A tyrosine stands on a strand just past a short loop that carries a second tyrosine, and it is the landmark of this site on a DUF4828 domain-containing protein from Liquorilactobacillus. The binder is an antibody Fv. Every structure and outcome here is a model's prediction, and none comes from an experiment.

Target sequence: MNISNRYIGKWNFKDDINGRVHILQITKTLNILIDNRELPGKIVHLDEKELLFLDTYGYHLRVDVSEDRPISLFDEADNQVYPVTRCENLGKTEVTKGK

Starting Fv: VH: EVQLQESGPSLVKPSQTLSLTCSVTGDSITSYAWSWIRKFPGNKLEYMGYIFHDGRTNYHPSLKSRISITRDTSKNQYYLQLNSVTTEDTATYYCARSGLEYWGQGTSVTVSS VL: DIVLTQSPATLSVTPGDSVSLSCRASQSVKRLLHWYQQKSHESPRLLIKYISELESGIPSRFSGSGSGTDFTLSINSVETEDFGMYFCQQRASPFSTFGGGTKLEIK

Here is the predicted structure of the unmutated complex.
Amino acid sequence: MNISNRYIGKWNFKDDINGRVHILQITKTLNILIDNRELPGKIVHLDEKELLFLDTYGYHLRVDVSEDRPISLFDEADNQVYPVTRCENLGKTEVTKGK
Amino acid sequence: EVQLQESGPSLVKPSQTLSLTCSVTGDSITSYAWSWIRKFPGNKLEYMGYIFHDGRTNYHPSLKSRISITRDTSKNQYYLQLNSVTTEDTATYYCARSGLEYWGQGTSVTVSS
Amino acid sequence: DIVLTQSPATLSVTPGDSVSLSCRASQSVKRLLHWYQQKSHESPRLLIKYISELESGIPSRFSGSGSGTDFTLSINSVETEDFGMYFCQQRASPFSTFGGGTKLEIK
Repeated sequence: MNISNRYIGKWNFKDDINGRVHILQITKTLNILIDNRELPGKIVHLDEKELLFLDTYGYHLRVDVSEDRPISLFDEADNQVYPVTRCENLGKTEVTKGK
Repeated sequence: EVQLQESGPSLVKPSQTLSLTCSVTGDSITSYAWSWIRKFPGNKLEYMGYIFHDGRTNYHPSLKSRISITRDTSKNQYYLQLNSVTTEDTATYYCARSGLEYWGQGTSVTVSS
Repeated sequence: DIVLTQSPATLSVTPGDSVSLSCRASQSVKRLLHWYQQKSHESPRLLIKYISELESGIPSRFSGSGSGTDFTLSINSVETEDFGMYFCQQRASPFSTFGGGTKLEIK
């Protein structure tokens, strides 16, 4: 049904070198951007637990889901798995809701 | 249409460096990632490492201290160096595009006195 | 490293038999599990990618299934050209590994 909805959005992750924050964005048309640069490639698998992307250089990205929420990004080109969290718009909403 | 061909010596002495060349046609080596794989006697395959489109490399942890993968983009070739070889490095060596959909024919290398 | 254990080591069959080859991973590889065939005196050949996606030009008698840690390559009605070695490969860990292989041979 709307399996892709759990992936659409913006997600923070940090690199290993200096803790710099990066933004993973997955659009409604399922384009993948890192730091506002679109990654050329294609989705090779999508279900309720993972989105698997193959870029044009032959590297995989995999977004893993737990409880309908992205939790990590496997980046084959970096040989790394990064925890992801949704970008901060929800944080402002959560603070307001607490009142 | 992508074609890969390994070349290099078939016999190397223990403690020496094994050097192999992969010549690629039908694709630019800067357009994909490229791998070295070897098959031991007894049919065991080992993914040795790969070189990325931008020249970064990843190596099998057991080989990391003695393997080097490099390239020459002007010749459209990439290379394997394996230092300090022993008889246990006797194998058929393959180059392949990293999706492993295109393989070279393989080159048999014996490490022996 | 993720260890891939293939069984059986050798499978002897008559052409026309249907067979299943097992690959078990020491931890989940998700969808990043591929199958290769290597006939005598040939380079390995990609058969199946992402567990079940048949590579272009591979006969439909080959199929793949499984998930997570347990995977199967099936050959429906083995033909004489199918004898050889079969390997599974994972690309889900920091470094890729192959299984030990299954030899499919004529009985």

Binder residues carry H: or L: for the heavy or light chain and are numbered sequentially along each chain, not by an antibody scheme. Residues without a prefix belong to the target. The heavy chain meets the landmark Tyr59, its neighbour Tyr57 and the loop around Ala77, while the light chain lies across strands bearing Leu52, His60, Arg62 and Phe74. Each design is compared with the working design, the best so far, which is initially the starting Fv.

We begin with L:p.Arg31Phe and L:p.Pro94Asp together. L:Arg31, in CDR-L1, rests against His45 and Leu52, and L:Pro94, in CDR-L3, only grazes Asn79. Computed for the pair is much weaker binding, with no reliable placement of the Fv. Phenylalanine may be too rigid to replace arginine's flexible, polar arm, or aspartate may be unwelcome near the acidic loop leading to Asn79. We cannot tell which, and neither edit is kept.

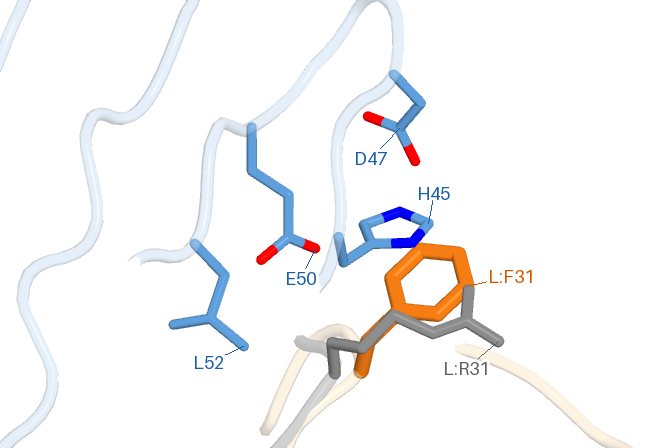
L:p.Arg31Phe overlaid on the working design's pose near His45, Glu50 and Leu52, with the old side chain gray, the new one orange and target residues blue. Each close-up shows one of several predicted models, with close polar atoms joined by dashes; the description keeps to bonds found in a majority of the models.

The next design combines H:p.Arg56Ser with L:p.Ser93Gly. H:Arg56, in CDR-H2, hydrogen-bonds to the backbone of Ala77, and L:Ser93 brushes Phe74. Introducing both sharply decreases the predicted affinity and leaves the pose uncertain. Serine lacks arginine's reach and its charge, which should suit a loop containing Glu76 and Asp78, but glycine could also slacken CDR-L3. Both edits are dropped.

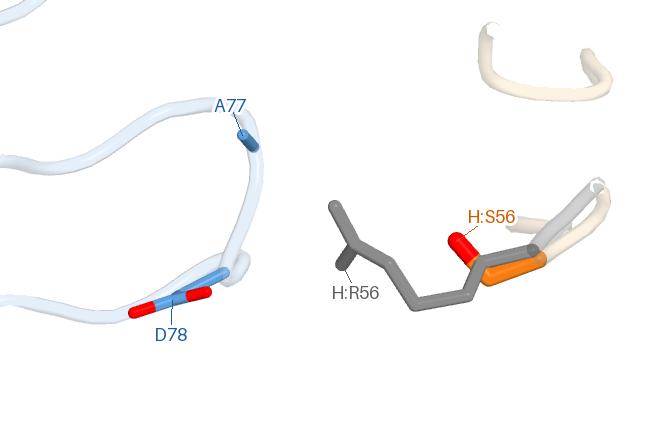
H:p.Arg56Ser overlaid on the working design's pose beside Ala77 and Asp78.

Now take H:p.Ala33Lys with L:p.Tyr50Arg. H:Ala33, in CDR-H1, makes a main-chain hydrogen bond with Tyr57 and sits against Tyr59. L:Tyr50, in CDR-L2, covers Val44, Leu52 and His60 and hydrogen-bonds to that histidine. The direction of predicted binding is steeply downward, and no dependable complex emerges. Each edit brings a long, charged side chain to a closely fitted, largely nonpolar surface, so either could be responsible. The working design stands.

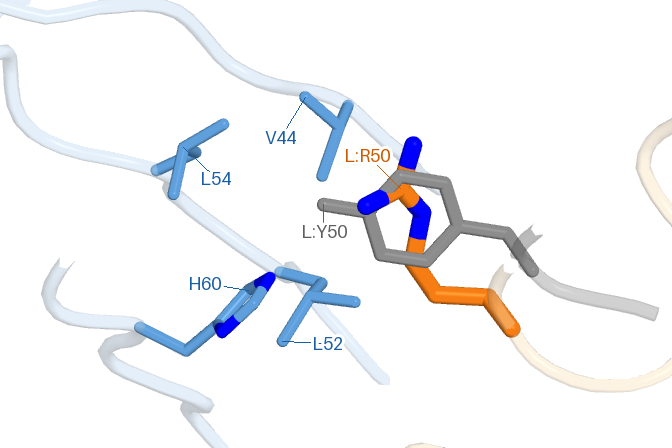
L:p.Tyr50Arg with Val44, Leu52, Leu54 and His60.

L:p.Leu32Thr and L:p.Tyr50Lys both concern the patch around Leu52. L:Leu32 touches Leu52, His60 and Phe74, right beside the ground that L:Tyr50 covers. The predicted outcome is a large loss of binding, without a trustworthy pose. A shorter threonine and a charged lysine would plausibly leave this greasy patch poorly covered, though their shares cannot be separated. Neither is retained.

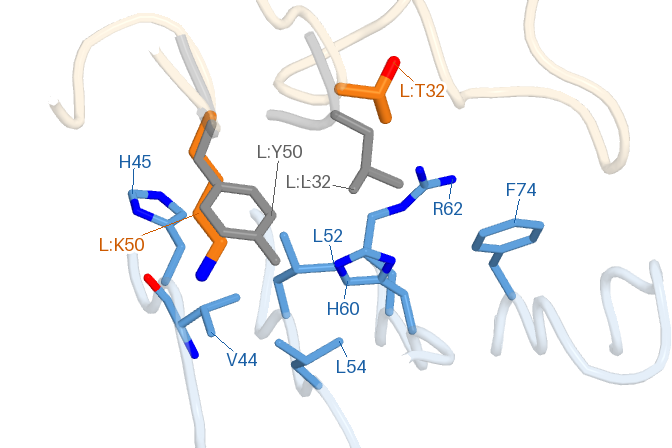
L:p.Leu32Thr and L:p.Tyr50Lys overlaid on the working design's pose near Val44, Leu52, His60 and Phe74.

H:p.Ser98Ala removes a hydroxyl from a CDR-H3 residue that only skims Gly58. With this edit present, the binder's grip is expected to stay about the same. The alanine has no consistent partner. Elsewhere L:Arg91 settles against His60 and L:Pro94 against Asn79, while H:His53 loses its packing with Tyr59 and H:Arg56 its bond to Ala77. The hydroxyl seems to contribute little, and the working design is unchanged.

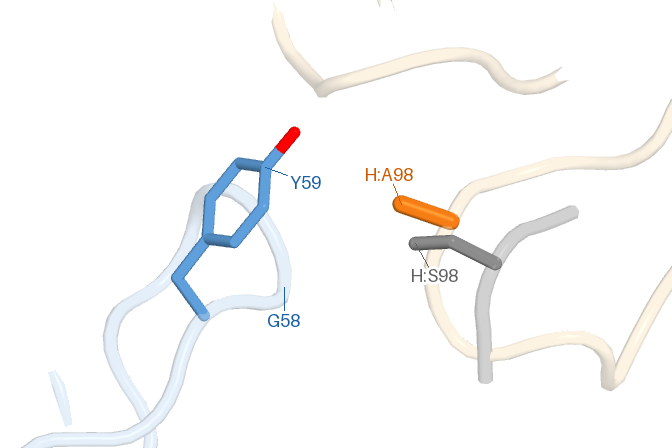
H:p.Ser98Ala beside Gly58 and Tyr59.

H:p.Ala33Asp changes only the alanine that bonds to the Tyr57 backbone and leans on Tyr59. The computation gives far weaker binding and cannot place the Fv with confidence. Where main chains approach this closely, there is probably neither room for a carboxylate nor enough water to satisfy it. The alanine stays.

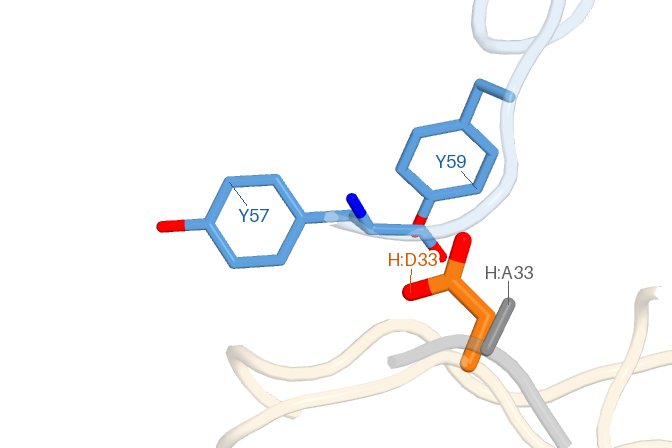
H:p.Ala33Asp overlaid on the working design's pose next to Tyr57 and Tyr59.

H:p.Ser98Asn puts an amide in place of the serine at the edge of Gly58. Introducing it leaves the predicted affinity essentially unchanged. The asparagine makes glancing contact with Gly58 and Tyr59, while H:His53 gives up its side-chain hydrogen bond and packing with Tyr59. Like alanine, it finds no firm partner, which suggests a tolerant position. It is not adopted.

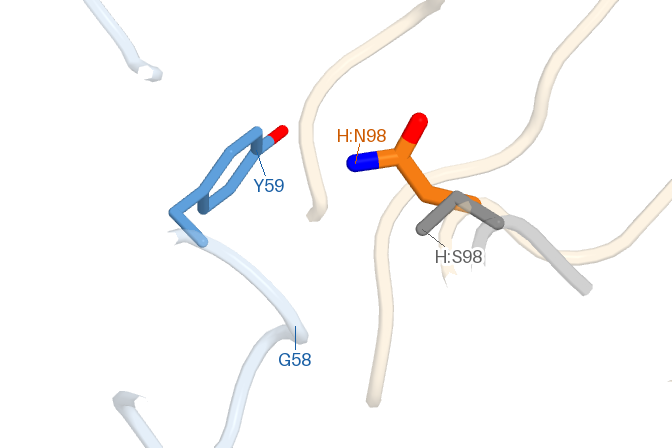
H:p.Ser98Asn beside Gly58 and Tyr59.

L:p.Lys30Ser shortens a CDR-L1 lysine that lies along Glu50 and Arg62 and forms a salt bridge with Asp64. Predicted binding moves neither up nor down to any real degree. The serine keeps only the Arg62 contact, and L:Arg31 comes away from Leu52. In exchange, H:Tyr50 bonds to the Glu76 backbone, the L:Ala92 backbone bonds to Arg62, and L:Pro94 reaches Phe74. These may compensate, or the salt bridge may be worth little with a positive arginine so close. The lysine remains.

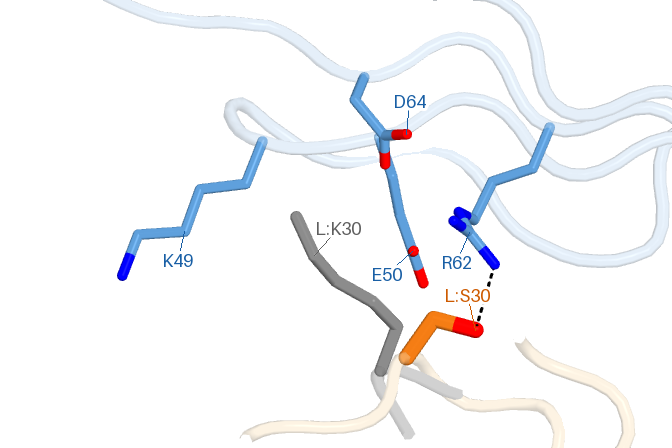
L:p.Lys30Ser with Lys49, Glu50, Arg62 and Asp64.

H:p.His53Phe comes paired with L:p.Tyr50Met. H:His53, in CDR-H2, contacts both Tyr57 and Tyr59 and hydrogen-bonds to the latter, while L:Tyr50 spans Val44, Leu52 and His60. The modelled outcome is a severe loss of binding, with no settled pose. Both replacements are hydrophobic, but neither side chain can reproduce the original's hydrogen bond, so greasiness alone may not suffice. The loss cannot be pinned on either edit, and both are discarded.

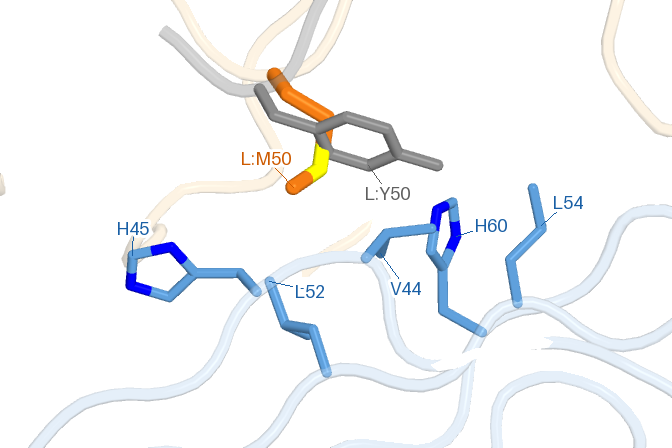
L:p.Tyr50Met with Val44, Leu52, Leu54 and His60.

H:p.Ala33Val adds two methyl groups where alanine meets the Tyr57 backbone and Tyr59. With valine present, the binder's hold is predicted to loosen. Valine still touches Tyr59, but the main-chain bond to Tyr57 is gone. So are the H:His53 backbone bond to Tyr59, the H:Arg56 bond to Ala77 and the L:Arg31 contact with Leu52. The branched side chain appears to prop the surfaces apart, so size matters here even without a charge. We keep alanine.

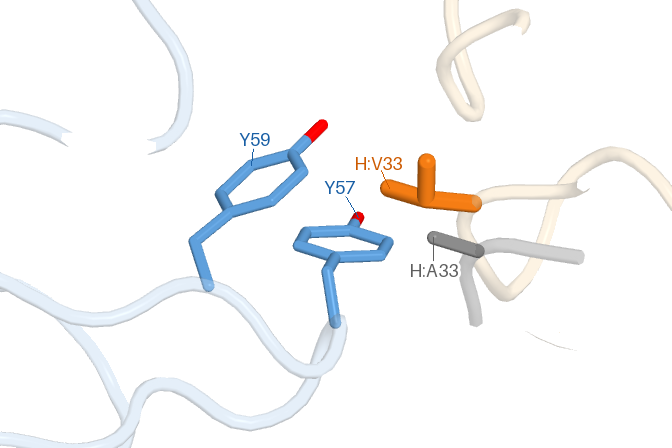
H:p.Ala33Val next to Tyr57 and Tyr59.

L:p.Ser93Asp places a charge on the CDR-L3 serine that brushes Phe74. Computed binding is effectively unaltered. The aspartate touches Phe74 just as lightly, and presumably its carboxylate stays out in solvent, where it neither costs nor earns much. The edit is not taken up.

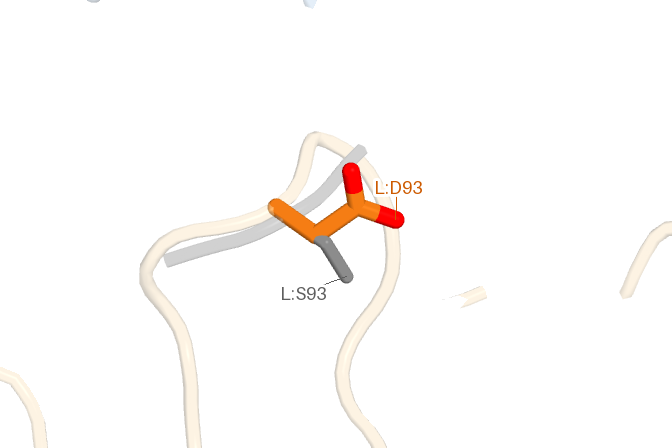
Close-up of L:p.Ser93Asp, with no target residue near enough to be drawn.

L:p.Leu32Tyr enlarges the leucine seated among Leu52, His60 and Phe74. Introducing it greatly decreases the predicted affinity, and no convincing pose remains. As a lone edit, it shows that this position is sensitive in itself. The likely reason is shape: leucine fills a space that a long, flat, hydroxyl-tipped ring cannot fit. Leucine stays.

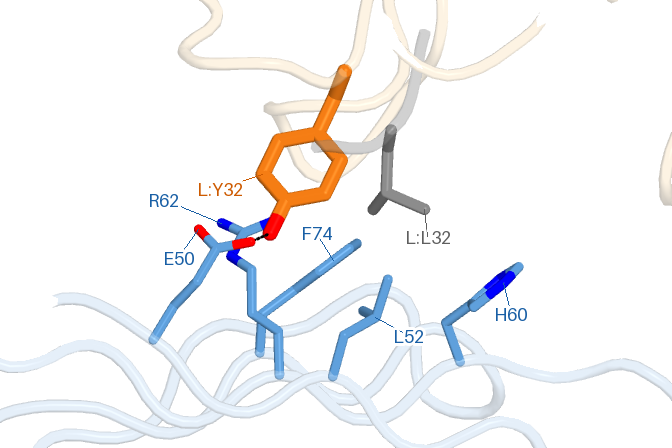
L:p.Leu32Tyr with Leu52, His60, Arg62 and Phe74.

L:p.Pro94His replaces the proline that grazes Asn79. The prediction points in neither direction, with binding about as before. Histidine lies against Asn79 and hydrogen-bonds to it through both main chain and side chain, while L:Arg31 loses touch with Leu52. Hydrogen bonds at a rim may do little more than replace those made with water, so a busier interface need not be a better one. The proline is retained.

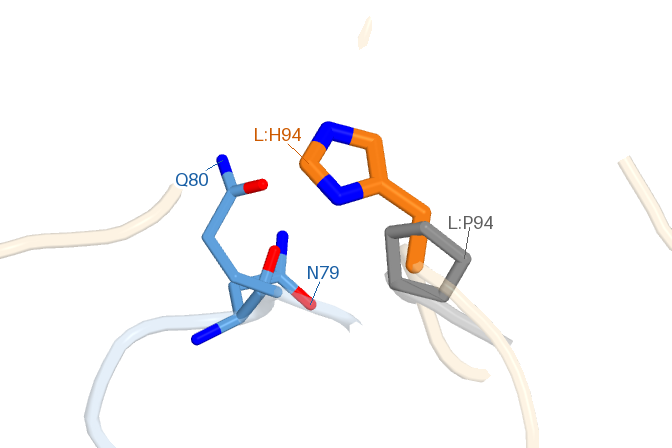
L:p.Pro94His beside Asn79 and Gln80.

L:p.Ala92Ser adds a hydroxyl to a CDR-L3 alanine in faint contact with Arg62 and Phe74. The predicted outcome is a gain in binding. The serine hydrogen-bonds to Arg62. Across the interface, H:Tyr50 bonds to the Glu76 backbone and H:Arg56 forms a salt bridge with Asp78, although L:Lys30 now sits near the like charge of Arg62. A hydroxyl probably suits this spot because it offers the arginine an acceptor with very little added bulk. This becomes the working design.

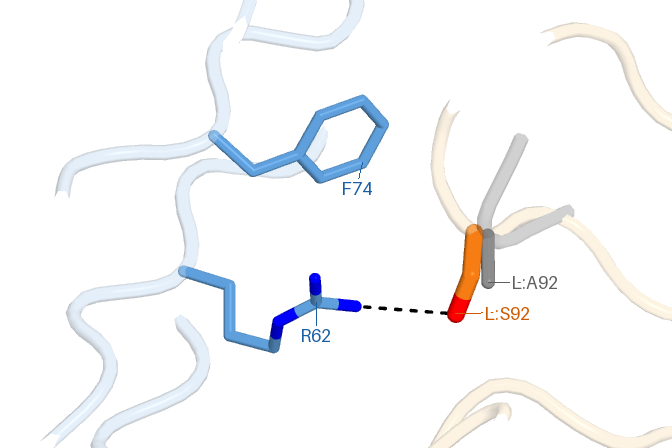
L:p.Ala92Ser with Arg62 and Phe74.

Onto that go H:p.Phe52His and H:p.Ser98Ala. H:Phe52, in CDR-H2, lies against Tyr59 and Ala77, while H:Ser98 now has no consistent partner. Provided both edits are present, the hold is expected to tighten. The histidine stays against Ala77 and hydrogen-bonds to its backbone, and the alanine makes no lasting contact. A smaller, polar ring may suit the exposed backbone of this loop. The earlier neutral result for H:p.Ser98Ala hints that histidine is responsible, but that was in a different background, so the credit stays with the pair. Both are carried forward.

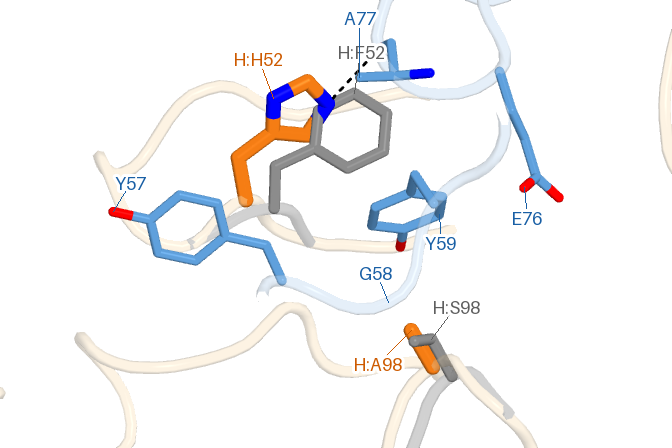
H:p.Phe52His and H:p.Ser98Ala with Gly58, Tyr59, Glu76 and Ala77.

H:p.Ala33Gly removes the methyl that touches Tyr59, on the residue whose backbone bonds to Tyr57. Computed for this edit is tighter binding. Glycine keeps the Tyr57 bond, the backbone of H:Trp34 gains a hydrogen bond to Tyr59, and H:Ala98 comes to rest on Gly58, although H:His52 loses its bond to Ala77. Losing the side chain probably lets CDR-H1 draw closer to the target, which fits the poorer predictions for valine, aspartate and the lysine-containing pair. The edit is kept.

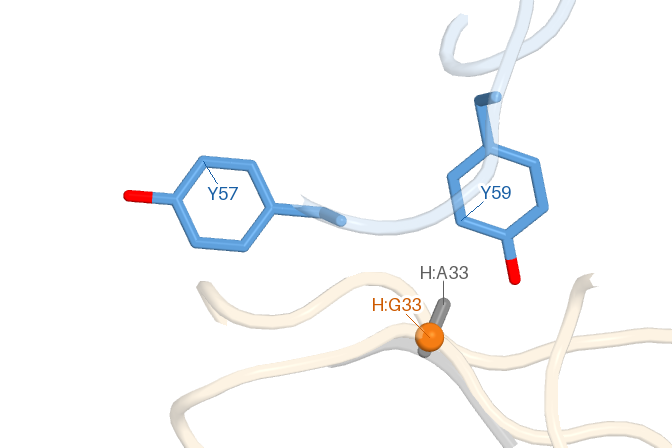
H:p.Ala33Gly next to Tyr57 and Tyr59.

That design is the best of the run. It carries H:p.Ala33Gly, H:p.Phe52His, H:p.Ser98Ala and L:p.Ala92Ser, and is predicted to bind much more strongly than the starting Fv, through a confidently modelled interface.

Final Fv: VH: EVQLQESGPSLVKPSQTLSLTCSVTGDSITSYGWSWIRKFPGNKLEYMGYIHHDGRTNYHPSLKSRISITRDTSKNQYYLQLNSVTTEDTATYYCARAGLEYWGQGTSVTVSS VL: DIVLTQSPATLSVTPGDSVSLSCRASQSVKRLLHWYQQKSHESPRLLIKYISELESGIPSRFSGSGSGTDFTLSINSVETEDFGMYFCQQRSSPFSTFGGGTKLEIK

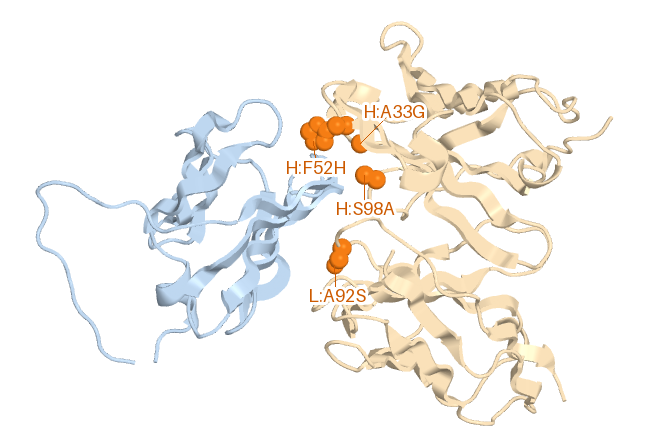
The whole final complex, with the target pale blue, the binder pale orange and the side chains that differ from the start as orange spheres.

The predictions favor a binder that comes very close to Tyr57, Gly58 and Tyr59. That means glycine at H:33 for a main-chain hydrogen bond, with rings such as H:Tyr32, H:Tyr50, H:His52 and H:His53 around the target's tyrosines. Over Val44, Leu52, His60 and Phe74 they favor fitted nonpolar cover from L:Leu32 and L:Tyr50, the latter also bonding to His60, though it was only ever replaced alongside other edits. Around these patches, Arg62 is best served by a small acceptor, L:Ser92, while the acidic loop pairs Glu76 with L:Arg91 and Asp78 with H:Arg56. The models are largely indifferent to the single edits tried at L:30, L:93, L:94 and H:98. What they argue against is bulk or charge at H:33, a large ring at L:32 and, less certainly, giving up the tyrosine at L:50.